Q: The target is a response regulator from Pseudomonas: MTEHKVAILLIEDDIATQILVRDVLECSGYTCTTVGSAEAGMRLLEAFKPALILLDINLPGMDGVTAARQLKSAPQTRSIKLIGMSAHALINEISQIETADFDDFITKPFSYKALLQVVEAQLAKS

The starting minibinder is: MEEIVKELSKILSDEEFEYAARAFRRYIKRKLRNGGGSLSPEEFEFYFLFLQYYYERIRRKNQ

All structures and binding effects here are computed, not measured.

The first mutant is P41E/F48W, in the binder's third helix. Pro41 has no steady target contact, while Phe48 rests on the target's Ala16, Thr17 and Leu20. What happens?

A: The mutant ranks higher and becomes the current lead. Trp48 keeps the target's Leu20, hydrogen-bonds to Thr17 and reaches Pro109 and Phe110, while Glu41 finds no lasting partner. The larger ring may cover more nonpolar surface, though the two mutations' effects cannot be separated.

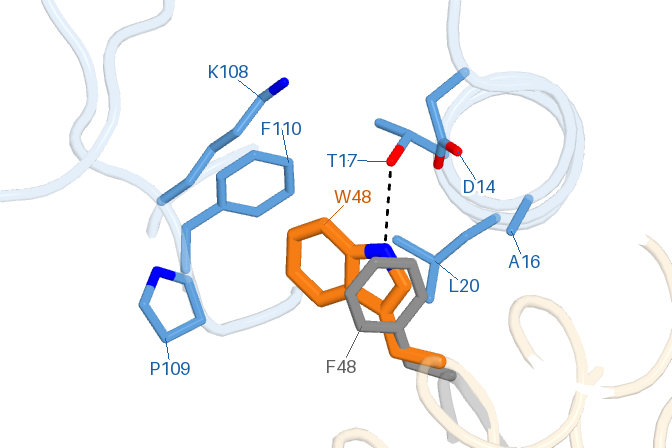
F48W beside target Thr17, Leu20, Pro109 and Phe110, with the old side chain gray, the new one orange and the target's residues blue. In every panel, a dashed line is a polar contact in that particular model; the discussion ignores those that don't recur across predictions.

Q: What about L39V/Y47P? The binder's loop residue Leu39 touches target Tyr112, and its Tyr47 lies against target Leu20 and hydrogen-bonds to Asp23.

A: The predicted effect is strongly negative. No reliable binding pose emerges. Proline probably disrupts the third helix as well as removing the tyrosine's contacts, but the shorter Val39 could contribute.

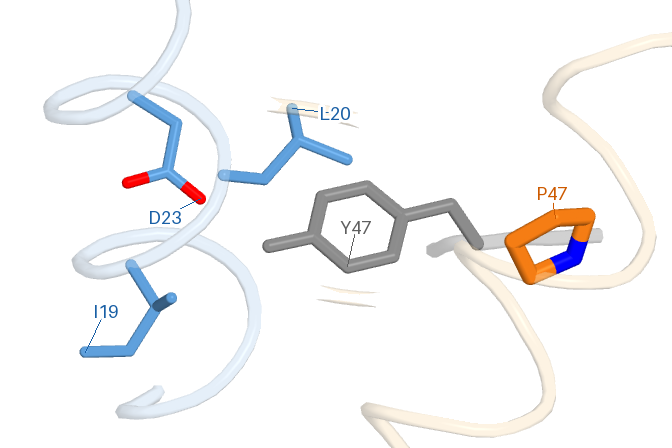
Y47P laid onto the earlier design's pose, near target Ile19, Leu20 and Asp23.

Q: Leu51, in the binder's third helix, sits on target Ala16, Ile19 and Leu20. How does L51T do?

A: It underperforms in silico. Thr51 touches the same residues, but a small, polar side chain likely suits this greasy patch less well. The hydrogen bond from binder Trp48 to target Thr17 also disappears.

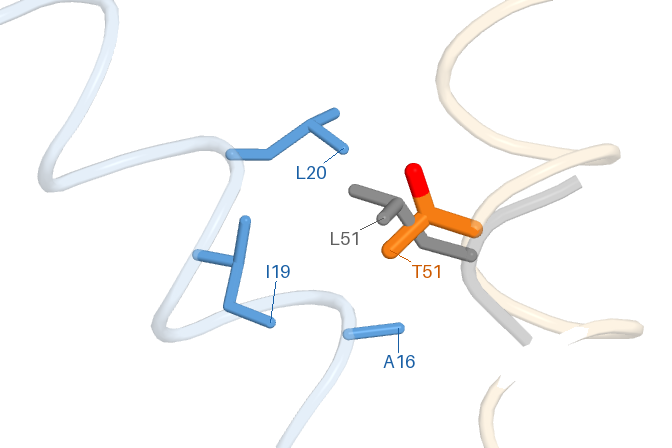
L51T against target Ala16, Ile19 and Leu20.

Q: And R25L/G36S? Arg25, in the binder's second helix, touches target Ile19 and forms a salt bridge with Asp23, close to the target's like-charged Arg22. The binder's Gly36, in the loop, makes a backbone hydrogen bond to target Tyr112.

A: This mutant ranks far lower. Ser36 keeps the backbone bond, but Leu25 has no steady contact. Binder Lys29 and Arg33 also leave target Cys27, and binder Leu32 leaves Tyr112. Losing the salt bridge is a plausible cause, although serine may also alter the loop.

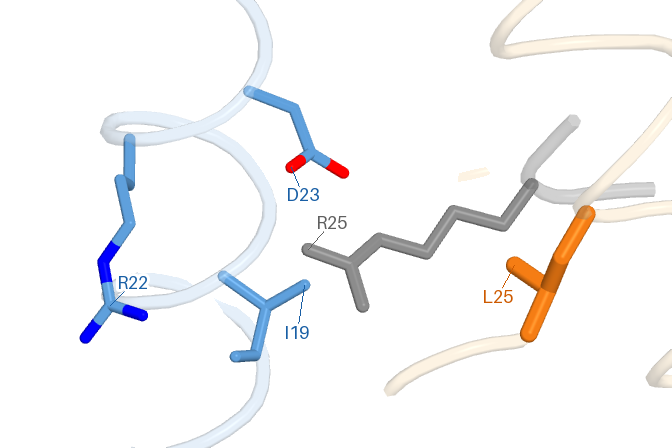
R25L near target Ile19, Arg22 and Asp23.

Q: W48M/L51I changes binder Trp48, on target Thr17, Leu20, Pro109 and Phe110, and binder Leu51, on target Ala16, Ile19 and Leu20. What is the result?

A: The pair is computed to be unfavorable. Met48 retains only Leu20, which Ile51 no longer reaches. Binder Phe44 loses target Leu20 and Ser111, although binder Glu41 now meets target Tyr112. Thinner packing around Leu20 may be the cost.

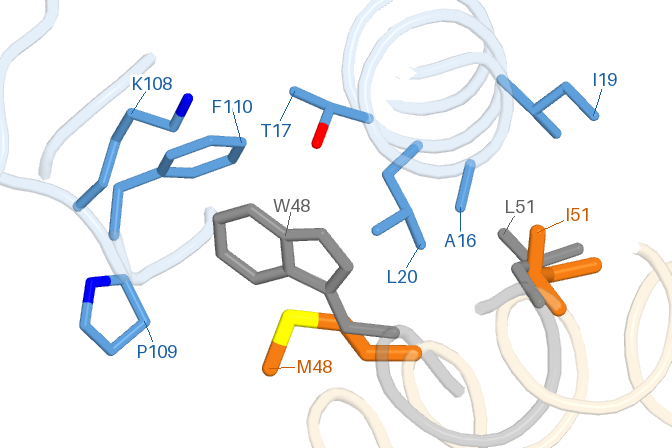
W48M/L51I with target Ala16, Thr17, Ile19, Leu20, Pro109 and Phe110.

Q: How does L39H/Y55F fare? Binder Leu39 leans on target Tyr112, and Tyr55, in the binder's third helix, covers target Ile15 and Ile19.

A: It ranks lower. Phe55 adds target Ala16, but His39 makes no stable contact. Target Tyr112 loses its bond to binder Gly36 and engages binder Ser40 and Glu41 instead. That rearrangement may be a poor trade, though neither mutation is tested alone.

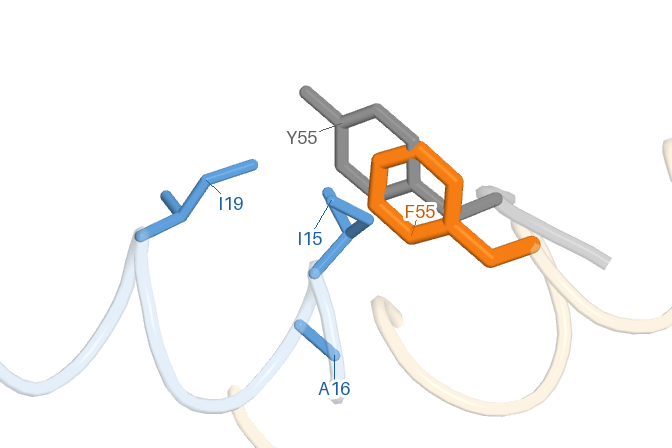
Y55F beside target Ile15, Ala16 and Ile19.

Q: Leu32, in the binder's second helix, nestles among target Asp23, Val24, Cys27 and Tyr112. What does L32M do?

A: It is predicted to be harmless, with no clear gain, so the current lead keeps leucine. Met32 makes the same contacts, presumably because it is similarly sized and also nonpolar.

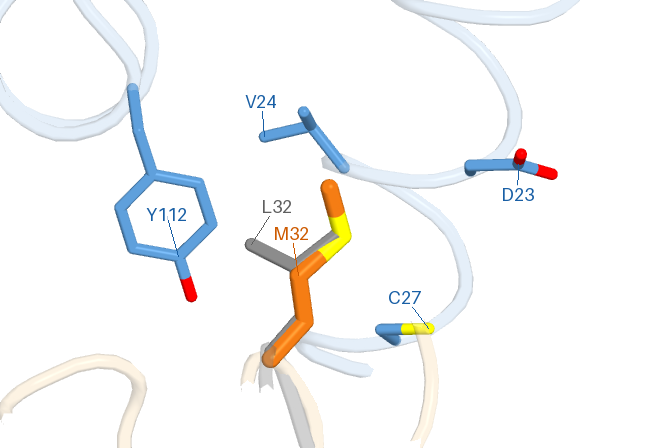
L32M among target Asp23, Val24, Cys27 and Tyr112.

Q: And L32A, in that same pocket?

A: That is predicted to be very harmful. The binder can no longer be placed with confidence. Alanine is probably too short to fill the space that leucine or methionine occupies.

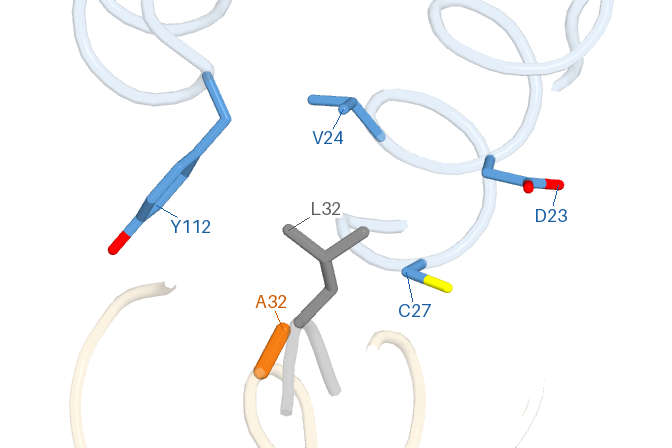
L32A laid onto the earlier design's pose, among target Asp23, Val24, Cys27 and Tyr112.

Q: What about K29R/W48M? Lys29, in the binder's second helix, touches target Asp23 and Cys27, while binder Trp48 spans target Thr17, Leu20, Pro109 and Phe110.

A: The predicted effect is roughly neutral, and the current lead stays. Arg29 adds a salt bridge to Asp23, while Met48 holds only Leu20 and Pro109. A gain at one site may offset a loss at the other.

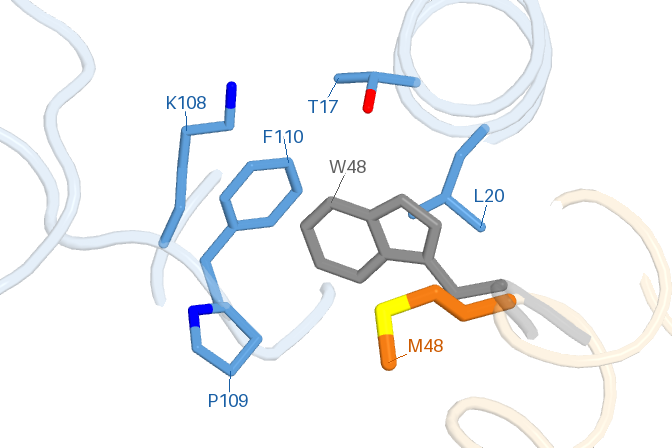
W48M near target Thr17, Leu20, Pro109 and Phe110.

Q: K29R/W48R starts from those same residues and contacts. How does it compare?

A: It outperforms the current lead in silico and replaces it. Binder Arg29 forms salt bridges with target Asp23 and Glu26, Arg48 lies on target Leu20 and Pro109, and binder Glu41 meets target Tyr112. Only position 48 differs from the previous mutant, so arginine appears preferable to methionine in this setting. Their contacts are alike and do not explain why.

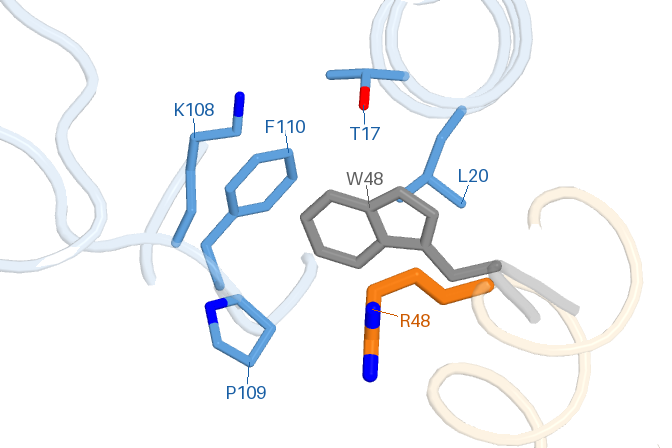
W48R near target Thr17, Leu20, Pro109 and Phe110.

Q: Consider L39E/Y47F. Binder Leu39 holds target Tyr112 through packing and a backbone hydrogen bond, and binder Tyr47 touches target Leu20 and bonds to Asp23.

A: The mutant is computed to be highly unfavorable. The binder shifts, with Glu39 touching target Tyr112 and bonding to the backbone of target Lys113, while Phe47 only grazes Leu20. Binder Arg25 and Leu32 stop packing against Asp23, and binder Arg29 loses its bridge to target Glu26. The missing hydroxyl, the new loop charge or both may drive the shift.

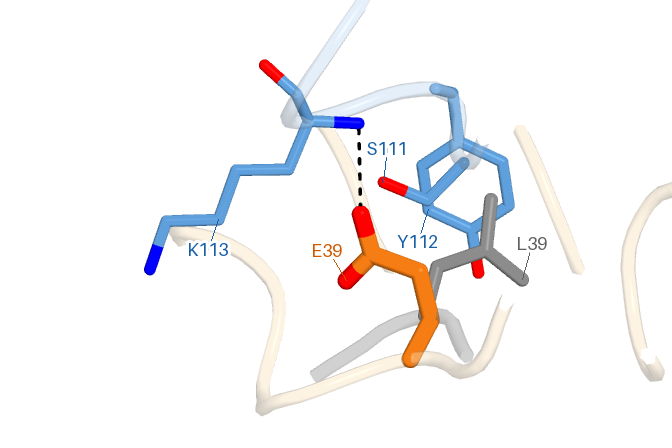
L39E with the old binder laid onto the new pose, near target Ser111, Tyr112 and Lys113.

Q: Binder Glu41 rests against target Tyr112 in the current lead. What comes of E41I?

A: The predicted effect is negative. Ile41 makes no lasting contact, perhaps because its branched, nonpolar side chain lacks glutamate's reach and polarity.

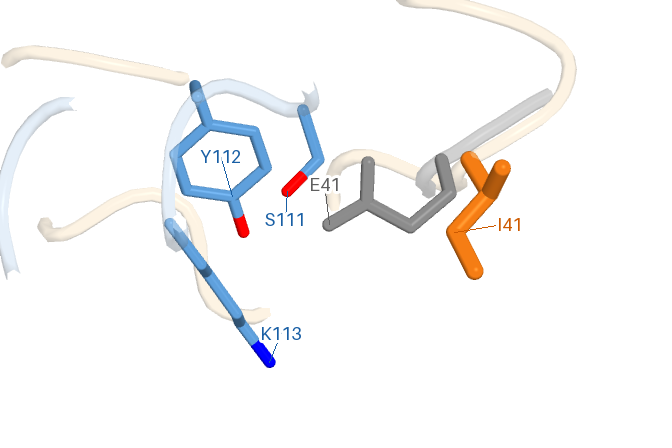
E41I near target Ser111, Tyr112 and Lys113.

Q: And L32R/L51Y? Binder Leu32 contacts target Asp23, Val24, Cys27 and Tyr112, and binder Leu51 contacts target Ala16, Ile19 and Leu20.

A: It underperforms by a wide margin in silico. There is no trustworthy pose to inspect. Burying a charge at position 32 or crowding position 51 with a ring could each be responsible.

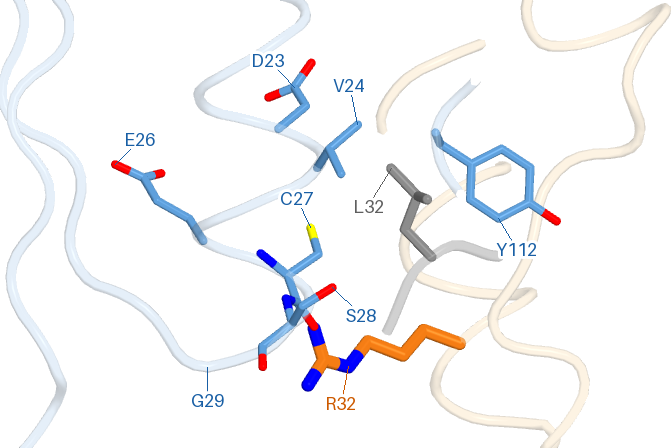
L32R laid onto the earlier design's pose, near target Asp23, Val24, Cys27 and Tyr112.

Q: What does R25K/Q52L do? Binder Arg25 lies along target Ile19 and Asp23, with a salt bridge to the latter. Gln52, in the binder's third helix, just brushes target Ala16.

A: The pair is predicted to be harmful. Lys25 keeps the salt bridge but loses the packing, and Leu52 remains marginal. Binder Leu32 loses Asp23, while binder Phe44 gains target Phe110. Arginine's broad tip may matter beyond its charge, though Q52L could play a part.

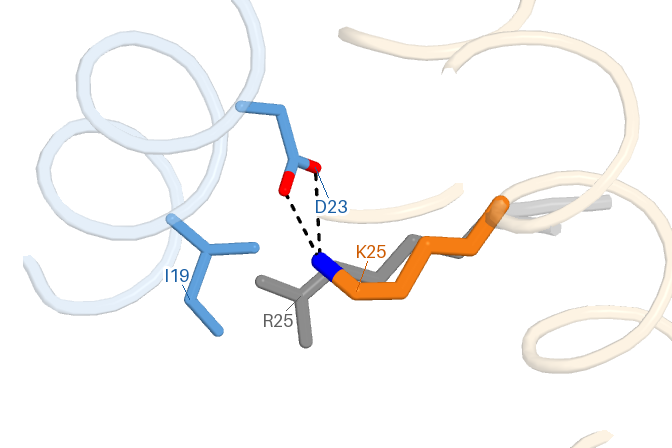
R25K beside target Ile19 and Asp23.

Q: Lys10, in the binder's first helix, has no regular contact with the target. What about K10R?

A: It ranks about the same and is not kept. Arg10 also stays clear of the target, which likely explains why the swap matters little.

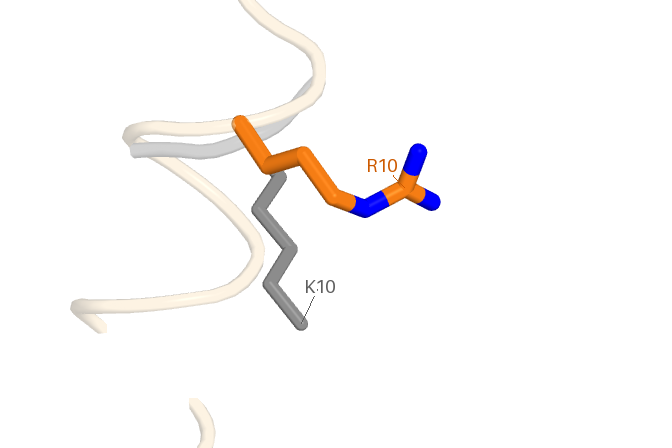
K10R, with no target residue close enough to be drawn.

Q: The binder's loop residue Gly36 bonds through its backbone to target Tyr112. How does G36P fare?

A: It is predicted to be helpful and gives a new current lead. Pro36 loses that bond and only skims Tyr112, but binder Glu41 now hydrogen-bonds to the backbone of target Tyr112 and Lys113, and binder Phe44 reaches target Phe110. Proline may stiffen the loop in a shape that seats the third helix better.

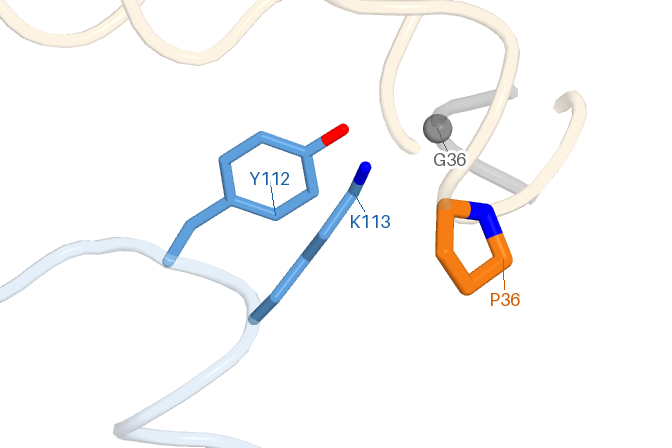
G36P near target Tyr112 and Lys113.

Q: Which design is best overall?

A: This one, which carries K29R/G36P/P41E/F48R relative to the start. It ranks far higher than the starting design, with a confidently predicted interface: MEEIVKELSKILSDEEFEYAARAFRRYIRRKLRNGPGSLSEEEFEFYRLFLQYYYERIRRKNQ

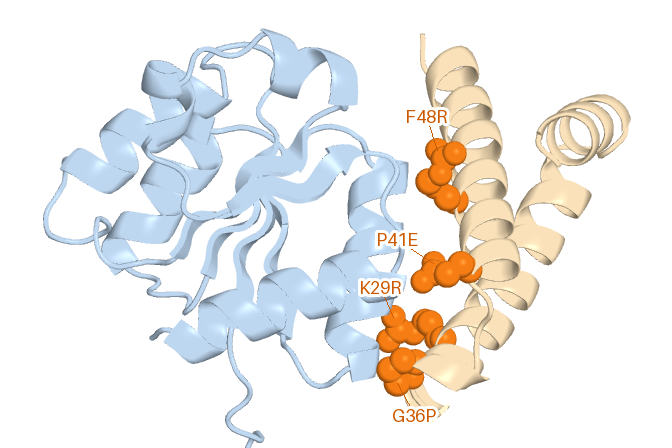
The whole final complex, with the target pale blue, the binder pale orange and side chains that differ from the start as orange spheres.

Q: What does this target want from a binder?

A: The predictions favor a nonpolar core with polar partners around it. Binder position 32 suits leucine or methionine against target Val24, Cys27 and Tyr112, and position 51 suits leucine against Ala16, Ile19 and Leu20. The binder's aromatic Phe44, Tyr47 and Tyr55 extend that surface.

Arginines at binder positions 25 and 29, together with the Tyr47 hydroxyl, engage target Asp23, and Arg29 also reaches target Glu26. Position 48 does well with a large side chain over target Leu20 and Pro109, arginine in the best design. Around target Tyr112, the favored binder arrangement is Pro36, Leu39 and a Glu41 that bonds to the target's backbone.

The predictions argue against alanine at binder position 32, threonine at 51 and isoleucine at 41. With less certainty, since these mutations come in pairs, they also discourage replacing binder Arg25, Leu39 or Tyr47, placing a charge at 32 or putting proline in the middle of the third helix.